Interviewer: The target is a bacterial cyclic nucleotide-binding protein.

Target sequence: MSRSRIAGLQRTPMFGAVSDQTLEFLLDRVDRREVKAGDYFFREGETGNSAYLLESGEASVLKDWCGQVHRLRGLSTGDCFGEVALLDLGKRSASIRADVDSDAIEIRAKDLHALVKRDPEQFALIYMNLGRELSRRLREADERLFRAHFEDHASLDGYAFEASKL

Starting minibinder sequence: GKKMTKEELRELIKELLERLEAAENEEEFEKVKRDALKDTYKKEGGNPEVMIYLYIIVYLYKFLGDKEIVLKIFDIFLENQ

Predicted structure:
Amino acid sequence: MSRSRIAGLQRTPMFGAVSDQTLEFLLDRVDRREVKAGDYFFREGETGNSAYLLESGEASVLKDWCGQVHRLRGLSTGDCFGEVALLDLGKRSASIRADVDSDAIEIRAKDLHALVKRDPEQFALIYMNLGRELSRRLREADERLFRAHFEDHASLDGYAFEASKL
Amino acid sequence: GKKMTKEELRELIKELLERLEAAENEEEFEKVKRDALKDTYKKEGGNPEVMIYLYIIVYLYKFLGDKEIVLKIFDIFLENQ
Repeated sequence: MSRSRIAGLQRTPMFGAVSDQTLEFLLDRVDRREVKAGDYFFREGETGNSAYLLESGEASVLKDWCGQVHRLRGLSTGDCFGEVALLDLGKRSASIRADVDSDAIEIRAKDLHALVKRDPEQFALIYMNLGRELSRRLREADERLFRAHFEDHASLDGYAFEASKL
Repeated sequence: GKKMTKEELRELIKELLERLEAAENEEEFEKVKRDALKDTYKKEGGNPEVMIYLYIIVYLYKFLGDKEIVLKIFDIFLENQ
């Protein structure tokens, strides 16, 4: 069970090259989150300090603009979401809704902080992996939207916005 | 925009860490952070990779409290790019 799960996690962007020992430590600390179809992992505007790794099911990234809800993208098994909260970058900038009954691992910032004393290199590797993935997503987004967010020092949670045409 | 070289990025990060280390309180720390983000945004035209790395470096320093460790880790990261 845990070895197959560990190998799966190491294939995700956030945990690339993270050691087996580090992932075993984290998996002993994290909680499972179950969300029924139509319910939310979290809503736009909420305070959060967790990322999630979707283990089964499907979810949608939703943004409310002027009273109209836009679907920015879909999430499938193996995708991480909410990871910007691990960077302490403000409130959730989008809602995540389960499209079918879904299960996820919840990884809280405090779970990663437990690595600081244990293995600061692994702690930093995870955050650098996050930075690489966020950079990739922002390069794919409209450059004009990106500039607006950084000029206001706005949250990076919105970095994946397509021009509302998702 | 023209992409920053690895050497330029490393020097930017080193200078940022020196300024963060010199901050005597939370107000000064946040000012250093804001100034670095603002200056880099203007200079780099909002390059998302550079901006995100600045955010990550500030976060790592805040938690680890040691610029030499953060710089060492950043060097390892650059080698694996």

Designer: All the structures and binding effects here come from computation, not measurement.

Interviewer: What does the binder edit I69F do?

Designer: It is predicted to boost binding. The starting design has no reliable placement on the target, whereas this one settles with Phe69, on the binder's fourth helix, against the target's Pro120 and Glu121. The broad ring may offer a better resting surface than isoleucine does. This becomes the template, the design on which further edits are made.

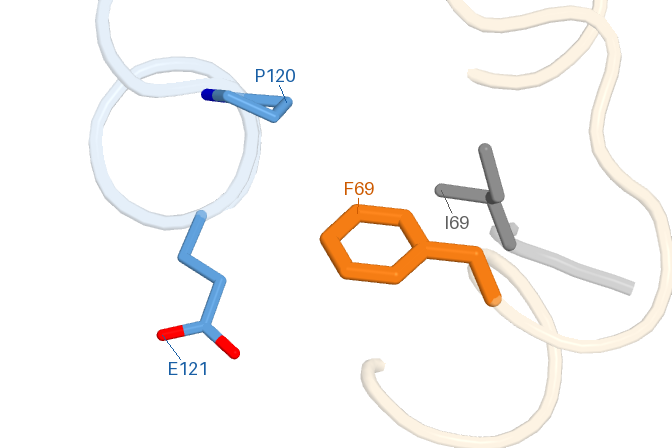
I69F beside the target's Pro120 and Glu121, with the old side chain gray, the new one orange and target residues blue. Only one of the repeated predictions is pictured each time, with dashes for its possible hydrogen bonds; the discussion ignores those that don't recur across predictions.

Interviewer: What about Y59R, on the third helix?

Designer: That is expected to reduce affinity, so the template stays. Tyr59 hydrogen-bonds to the target's His113 and the backbone of its Leu86, and lies against its Tyr127. With arginine, the binder has no dependable pose. Arginine can donate hydrogen bonds too, but a flexible, charged chain is probably a poor substitute for a rigid ring here.

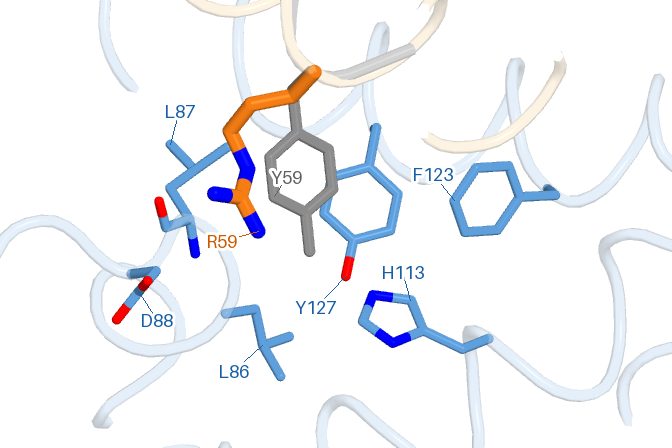
Y59R laid onto the earlier pose, near the target's Leu86, His113 and Tyr127.

Interviewer: And Y55F/Y59P/F74W?

Designer: Together they are predicted to diminish binding, and none is kept. The binder again lacks a convincing placement. Phe55 has no hydroxyl for the bond Tyr55 makes to the target's Leu87 backbone, and Trp74 adds bulk where Phe74 meets the target's Met128. Proline removes the Tyr59 ring and tends to disrupt helices. Any of these could contribute.

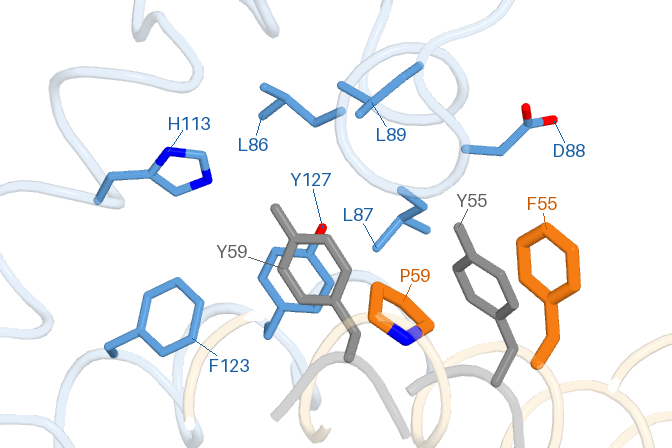
Y59P and Y55F, with target residues including Leu86, Leu87, His113 and Tyr127.

Interviewer: How does P48Y/F63I/E79K fare?

Designer: This set is expected to enhance affinity and becomes the template. Tyr48 rests on the target's Leu138, as proline did. Ile63 keeps phenylalanine's contacts with the target's His113 and Phe123 and adds Val116. Neither glutamate nor lysine at 79 makes a lasting contact, and the binder's Ile56 and Leu64 lose some packing. The contacts don't reveal which edit matters.

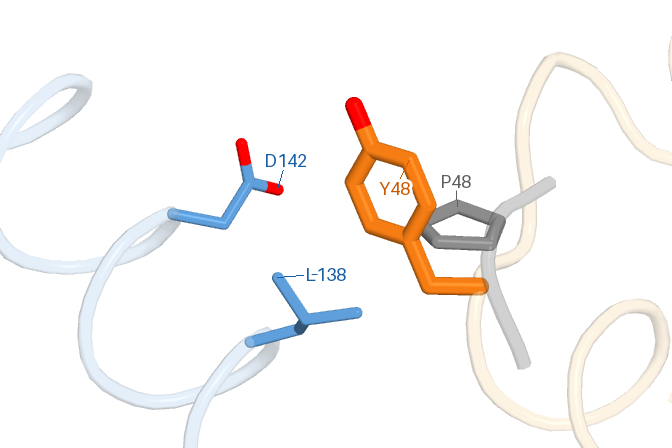
P48Y with the target's Leu138 and Asp142.

Interviewer: What happens with L64F alone?

Designer: It is predicted to diminish binding, and the template is unchanged. Leu64 touches the target's Phe123, and the larger ring also reaches Val116 and Pro120. Elsewhere, contacts are traded: the binder's Tyr53 gains the target's Arg132, and Ile56 swaps Gly131 for Met128, but Ile52 loses Leu138 and Leu60 loses Tyr127. The local gain may come at the cost of fit along the helix.

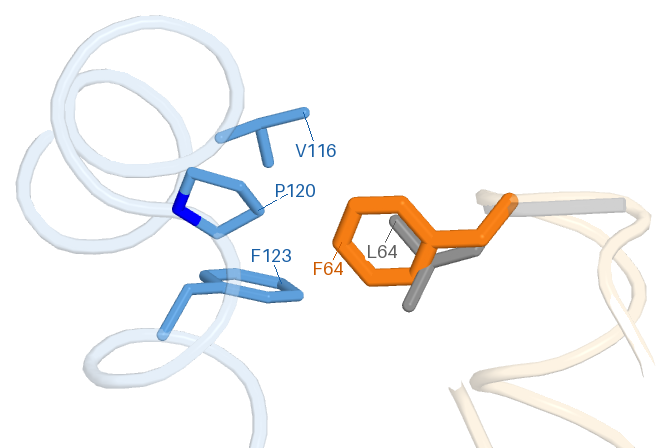
L64F near the target's Val116, Pro120 and Phe123, with the old binder laid onto the new pose.

Interviewer: And as part of I13V/L64F/N80Y?

Designer: That combination is predicted to boost binding, and all three edits enter the template. Asn80 has no stable contact, but Tyr80 hydrogen-bonds to the target's Glu121, lies on Met128 and makes a backbone hydrogen bond with Arg132. Phe64 meets the target's Val116 and Phe123, while position 13 stays out of the interface.

The pose also shifts. The binder's Tyr48 gains a hydrogen bond to the target's Asp142, and Glu49 moves its salt bridge from Arg139 to Arg132. Since L64F alone is unfavorable, its partners appear to make the difference. Tyr80 is the likelier cause, though it isn't isolated.

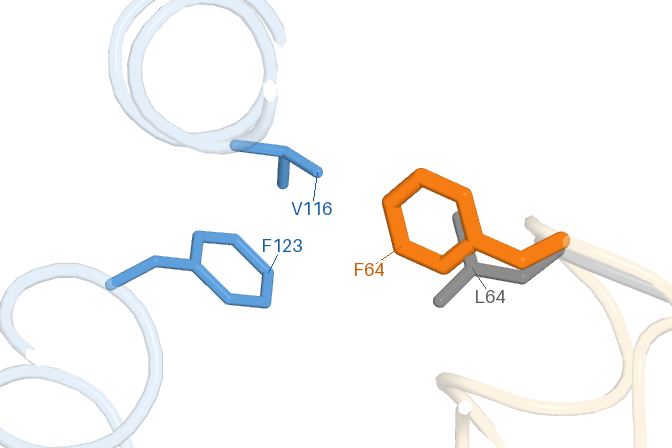
L64F near the target's Val116 and Phe123, with the old binder laid onto the new pose.

Interviewer: What comes of E49L/I52V?

Designer: The pair is expected to enhance affinity, giving a new template. Leu49 gives up the salt bridge and instead packs against the target's Arg132 and Ser135, keeping a backbone hydrogen bond with Ser135. Arginine's carbon chain can be a good partner for leucine, and exposed salt bridges are often worth little.

The smaller Val52 stays on the target's Gly131, Leu134 and Ser135 but lets go of Leu138. Farther along, the binder's Tyr59 gains packing with the target's Leu86, and Leu60 with Tyr127, so the helix may sit more snugly.

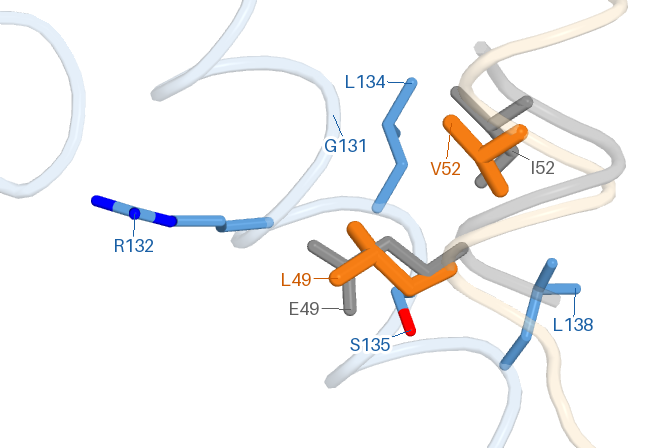
I52V and E49L with the target's Gly131, Arg132, Leu134, Ser135 and Leu138.

Interviewer: Where does V52I/F64R/I73M lead?

Designer: It is expected to reduce affinity and is set aside. Ile52 regains the target's Leu138, and Met73 extends beyond Ala124 to Pro120 and Phe123. However, Arg64 keeps only Val116, losing the ring's contacts with the target's His113 and Phe123, and the binder's Leu60 comes off Tyr127. A charge on that largely nonpolar patch is a plausible cost, though the edits can't be separated.

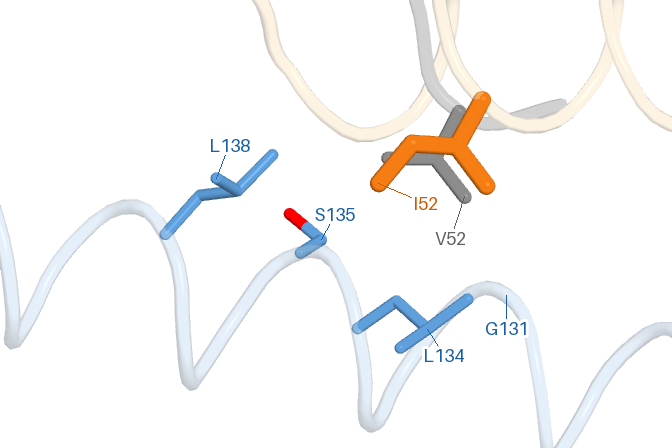
V52I with the target's Gly131, Leu134, Ser135 and Leu138.

Interviewer: What is the result of Y59L/F69Y/K79M?

Designer: Binding is predicted to diminish sharply, so the template stands. No trustworthy pose remains. In the template, Tyr59 hydrogen-bonds to the target's Leu86 backbone and packs against Leu86, Leu87, Asp88 and Tyr127. Phe69 now sits on the target's Val116, and Lys79 forms a salt bridge with Glu121. The edits remove that ring and hydroxyl at 59, add a polar group at 69 and erase the charge at 79, so the blame may be shared.

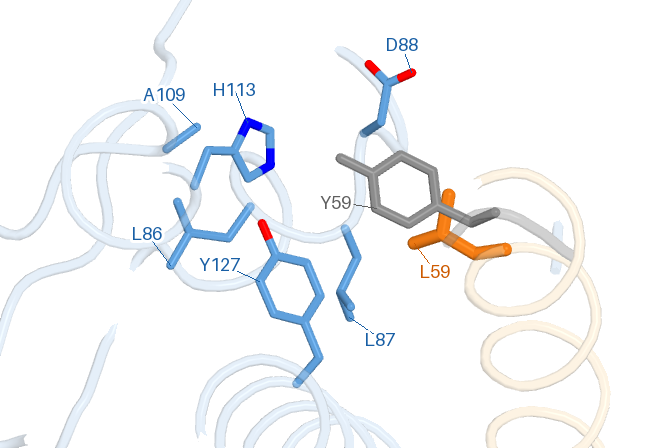
Y59L with target residues including Leu86, Leu87, Asp88 and Tyr127.

Interviewer: Suppose three starting residues return, with Y48P/L49E/Y80N?

Designer: A large reduction in affinity is expected, and they are not adopted. Tyr48 spans the target's Ser135, Leu138, Arg139 and Asp142, whereas proline keeps only Leu138. Glu49 pairs with the target's Arg139 but leaves Arg132. Asn80 loses the tyrosine's links to Glu121, Met128 and Arg132 and merely grazes the target's Ala17. The pose shifts, and the binder's Ile63 and Ile76 lose packing too. The replaced residues seem to steady the binder as a group.

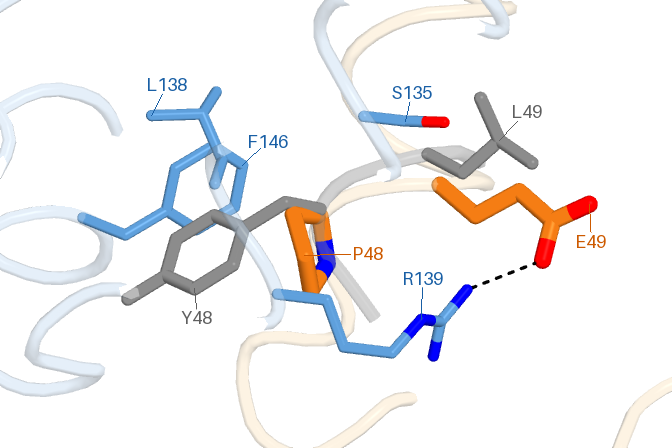
Y48P and L49E near the target's Ser135, Leu138 and Arg139, with the old binder laid onto the new pose.

Interviewer: How about L49W/L60F?

Designer: These edits are predicted to diminish binding, leaving the template as it is. Trp49 still touches the target's Arg132 but loses both the packing and the backbone hydrogen bond with Ser135. Phe60 meets the target's Phe123 and Tyr127, just as leucine does. Meanwhile, the binder's Phe64, Ile73 and Phe77 all lose contacts, suggesting that the extra bulk props the surfaces apart.

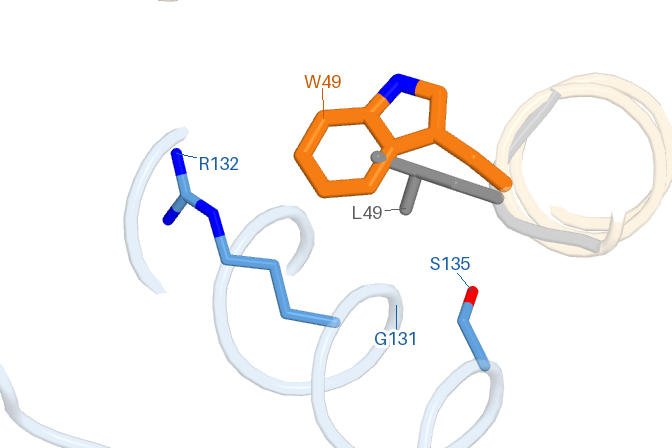
L49W with the target's Gly131, Arg132 and Ser135.

Interviewer: What does Y48P/Y53F do?

Designer: Predicted binding is essentially unchanged, and the template is retained. Pro48 touches the target's Ser135 and Leu138 but gives up Arg139 and the hydrogen bond to Asp142, and the binder's Val52 loses Ser135. Phe53 lies on the target's Met128 and Gly131, as tyrosine does. Unless the edits offset each other, neither the ring at 48 nor the hydroxyl at 53 is essential.

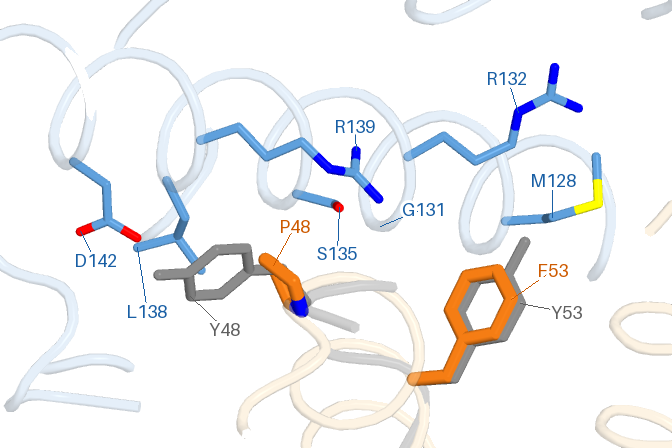
Y48P and Y53F with target residues including Met128, Gly131, Ser135, Leu138 and Asp142.

Interviewer: And Y48N/Y55F/Y59I?

Designer: That design is expected to reduce affinity greatly and is dropped. Asn48 preserves the hydrogen bond to the target's Asp142 and contact with Ser135 and Leu138. Position 55 only brushes the target with either ring. The clearest loss is at 59, where isoleucine touches the target's Leu87 alone, without the Leu86 hydrogen bond or the Tyr127 packing. That makes Y59I the main suspect, though it isn't isolated.

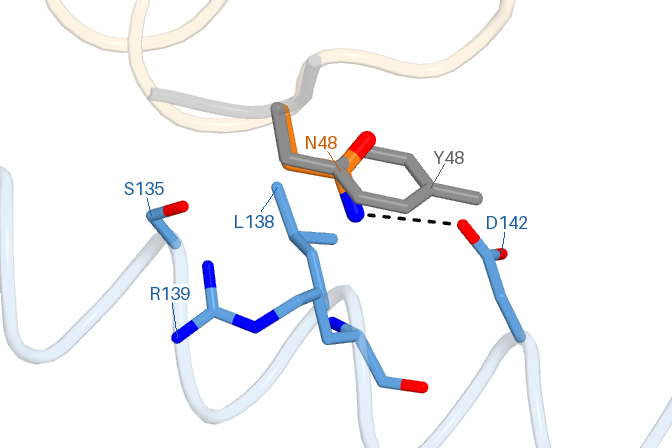
Y48N with the target's Ser135, Leu138, Arg139 and Asp142.

Interviewer: What follows from Y59E/F77M/K79A?

Designer: They are predicted to diminish binding substantially, so the template holds. Glu59 keeps contact with the target's Leu87 and Asp88 but loses Leu86 and Tyr127, and its negative charge sits close to that of Asp88. Met77 retains the target's Ala124 and Met128 but also loses Tyr127. Ala79 cannot form the salt bridge with Glu121. New contacts from the binder's Tyr55 and Tyr80 apparently don't make up for all this.

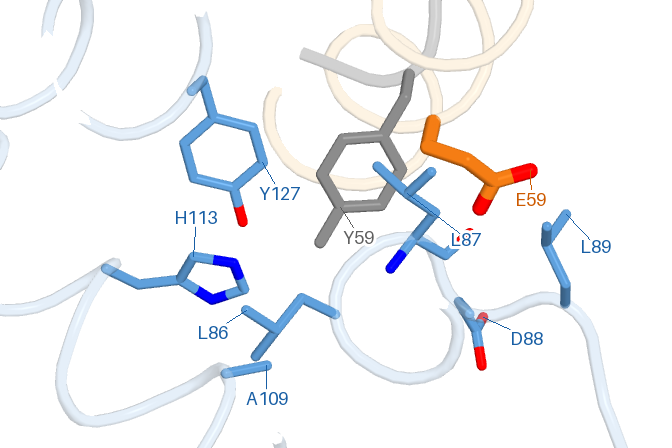
Y59E with target residues including Leu86, Leu87, Asp88 and Tyr127.

Interviewer: And Y59E/Y80R/Q81M?

Designer: Affinity is expected to stay about level, and the template doesn't change. Glu59 again loses the target's Leu86 and Tyr127, and the binder's Phe77 also loses Tyr127. Arg80 forms a salt bridge with the target's Glu121 and lies along Leu125 and Met128, while Met81 only skims Met128. Arg80 may compensate for the losses, but the contacts don't settle that. Either way, Tyr59 can be replaced in some settings.

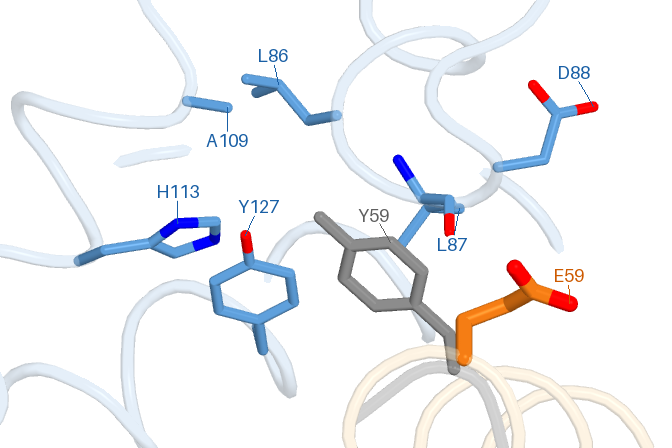
Y59E beside the target's Leu86, Leu87, Asp88, His113 and Tyr127.

Interviewer: Which design comes out best overall?

Designer: The template reached with E49L/I52V. It carries I13V/P48Y/E49L/I52V/F63I/L64F/I69F/E79K/N80Y, has a confidently modelled interface and is predicted to bind far better than the start.

Final sequence: GKKMTKEELRELVKELLERLEAAENEEEFEKVKRDALKDTYKKEGGNYLVMVYLYIIVYLYKIFGDKEFVLKIFDIFLKYQ

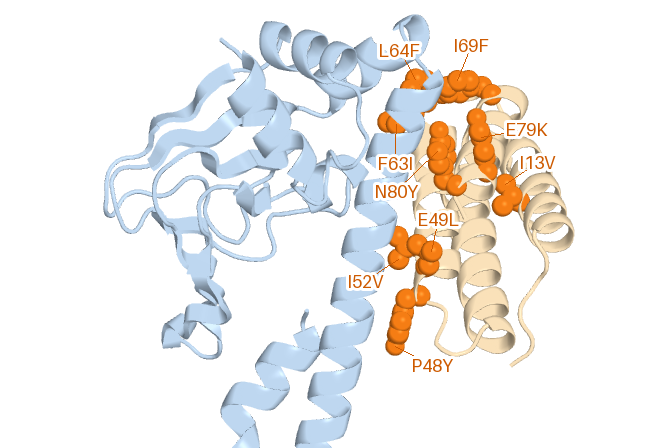
The final complex, with the target pale blue, the binder pale orange and side chains that differ from the start as orange spheres.

Interviewer: So what does this target want from a binder?

Designer: The predictions favor a mostly nonpolar face on the binder's third and fourth helices. Leu49 and Val52 sit near the target's Ser135, with an aromatic ring at 53 over Met128 and Gly131. Ile56, Leu60 and Phe77 gather around the target's Tyr127. Ile63, Phe64 and Phe69 cover its His113, Val116 and Phe123 patch, and Ile73 and Ile76 meet its Ala124.

At the edges, they favor tyrosine at 59, combining packing with a hydrogen bond to the target's Leu86 backbone, and partners for its Glu121: lysine at 79 and tyrosine, or possibly arginine, at 80. Position 48 appears more tolerant.

They generally disfavor replacing Tyr59, enlarging 49 and 60 together, and combinations that put a charge at 64 or remove the one at 79. Most of this evidence comes from grouped edits, and context matters: Phe64 is unfavorable when introduced alone, yet belongs to the design with the best predicted binding.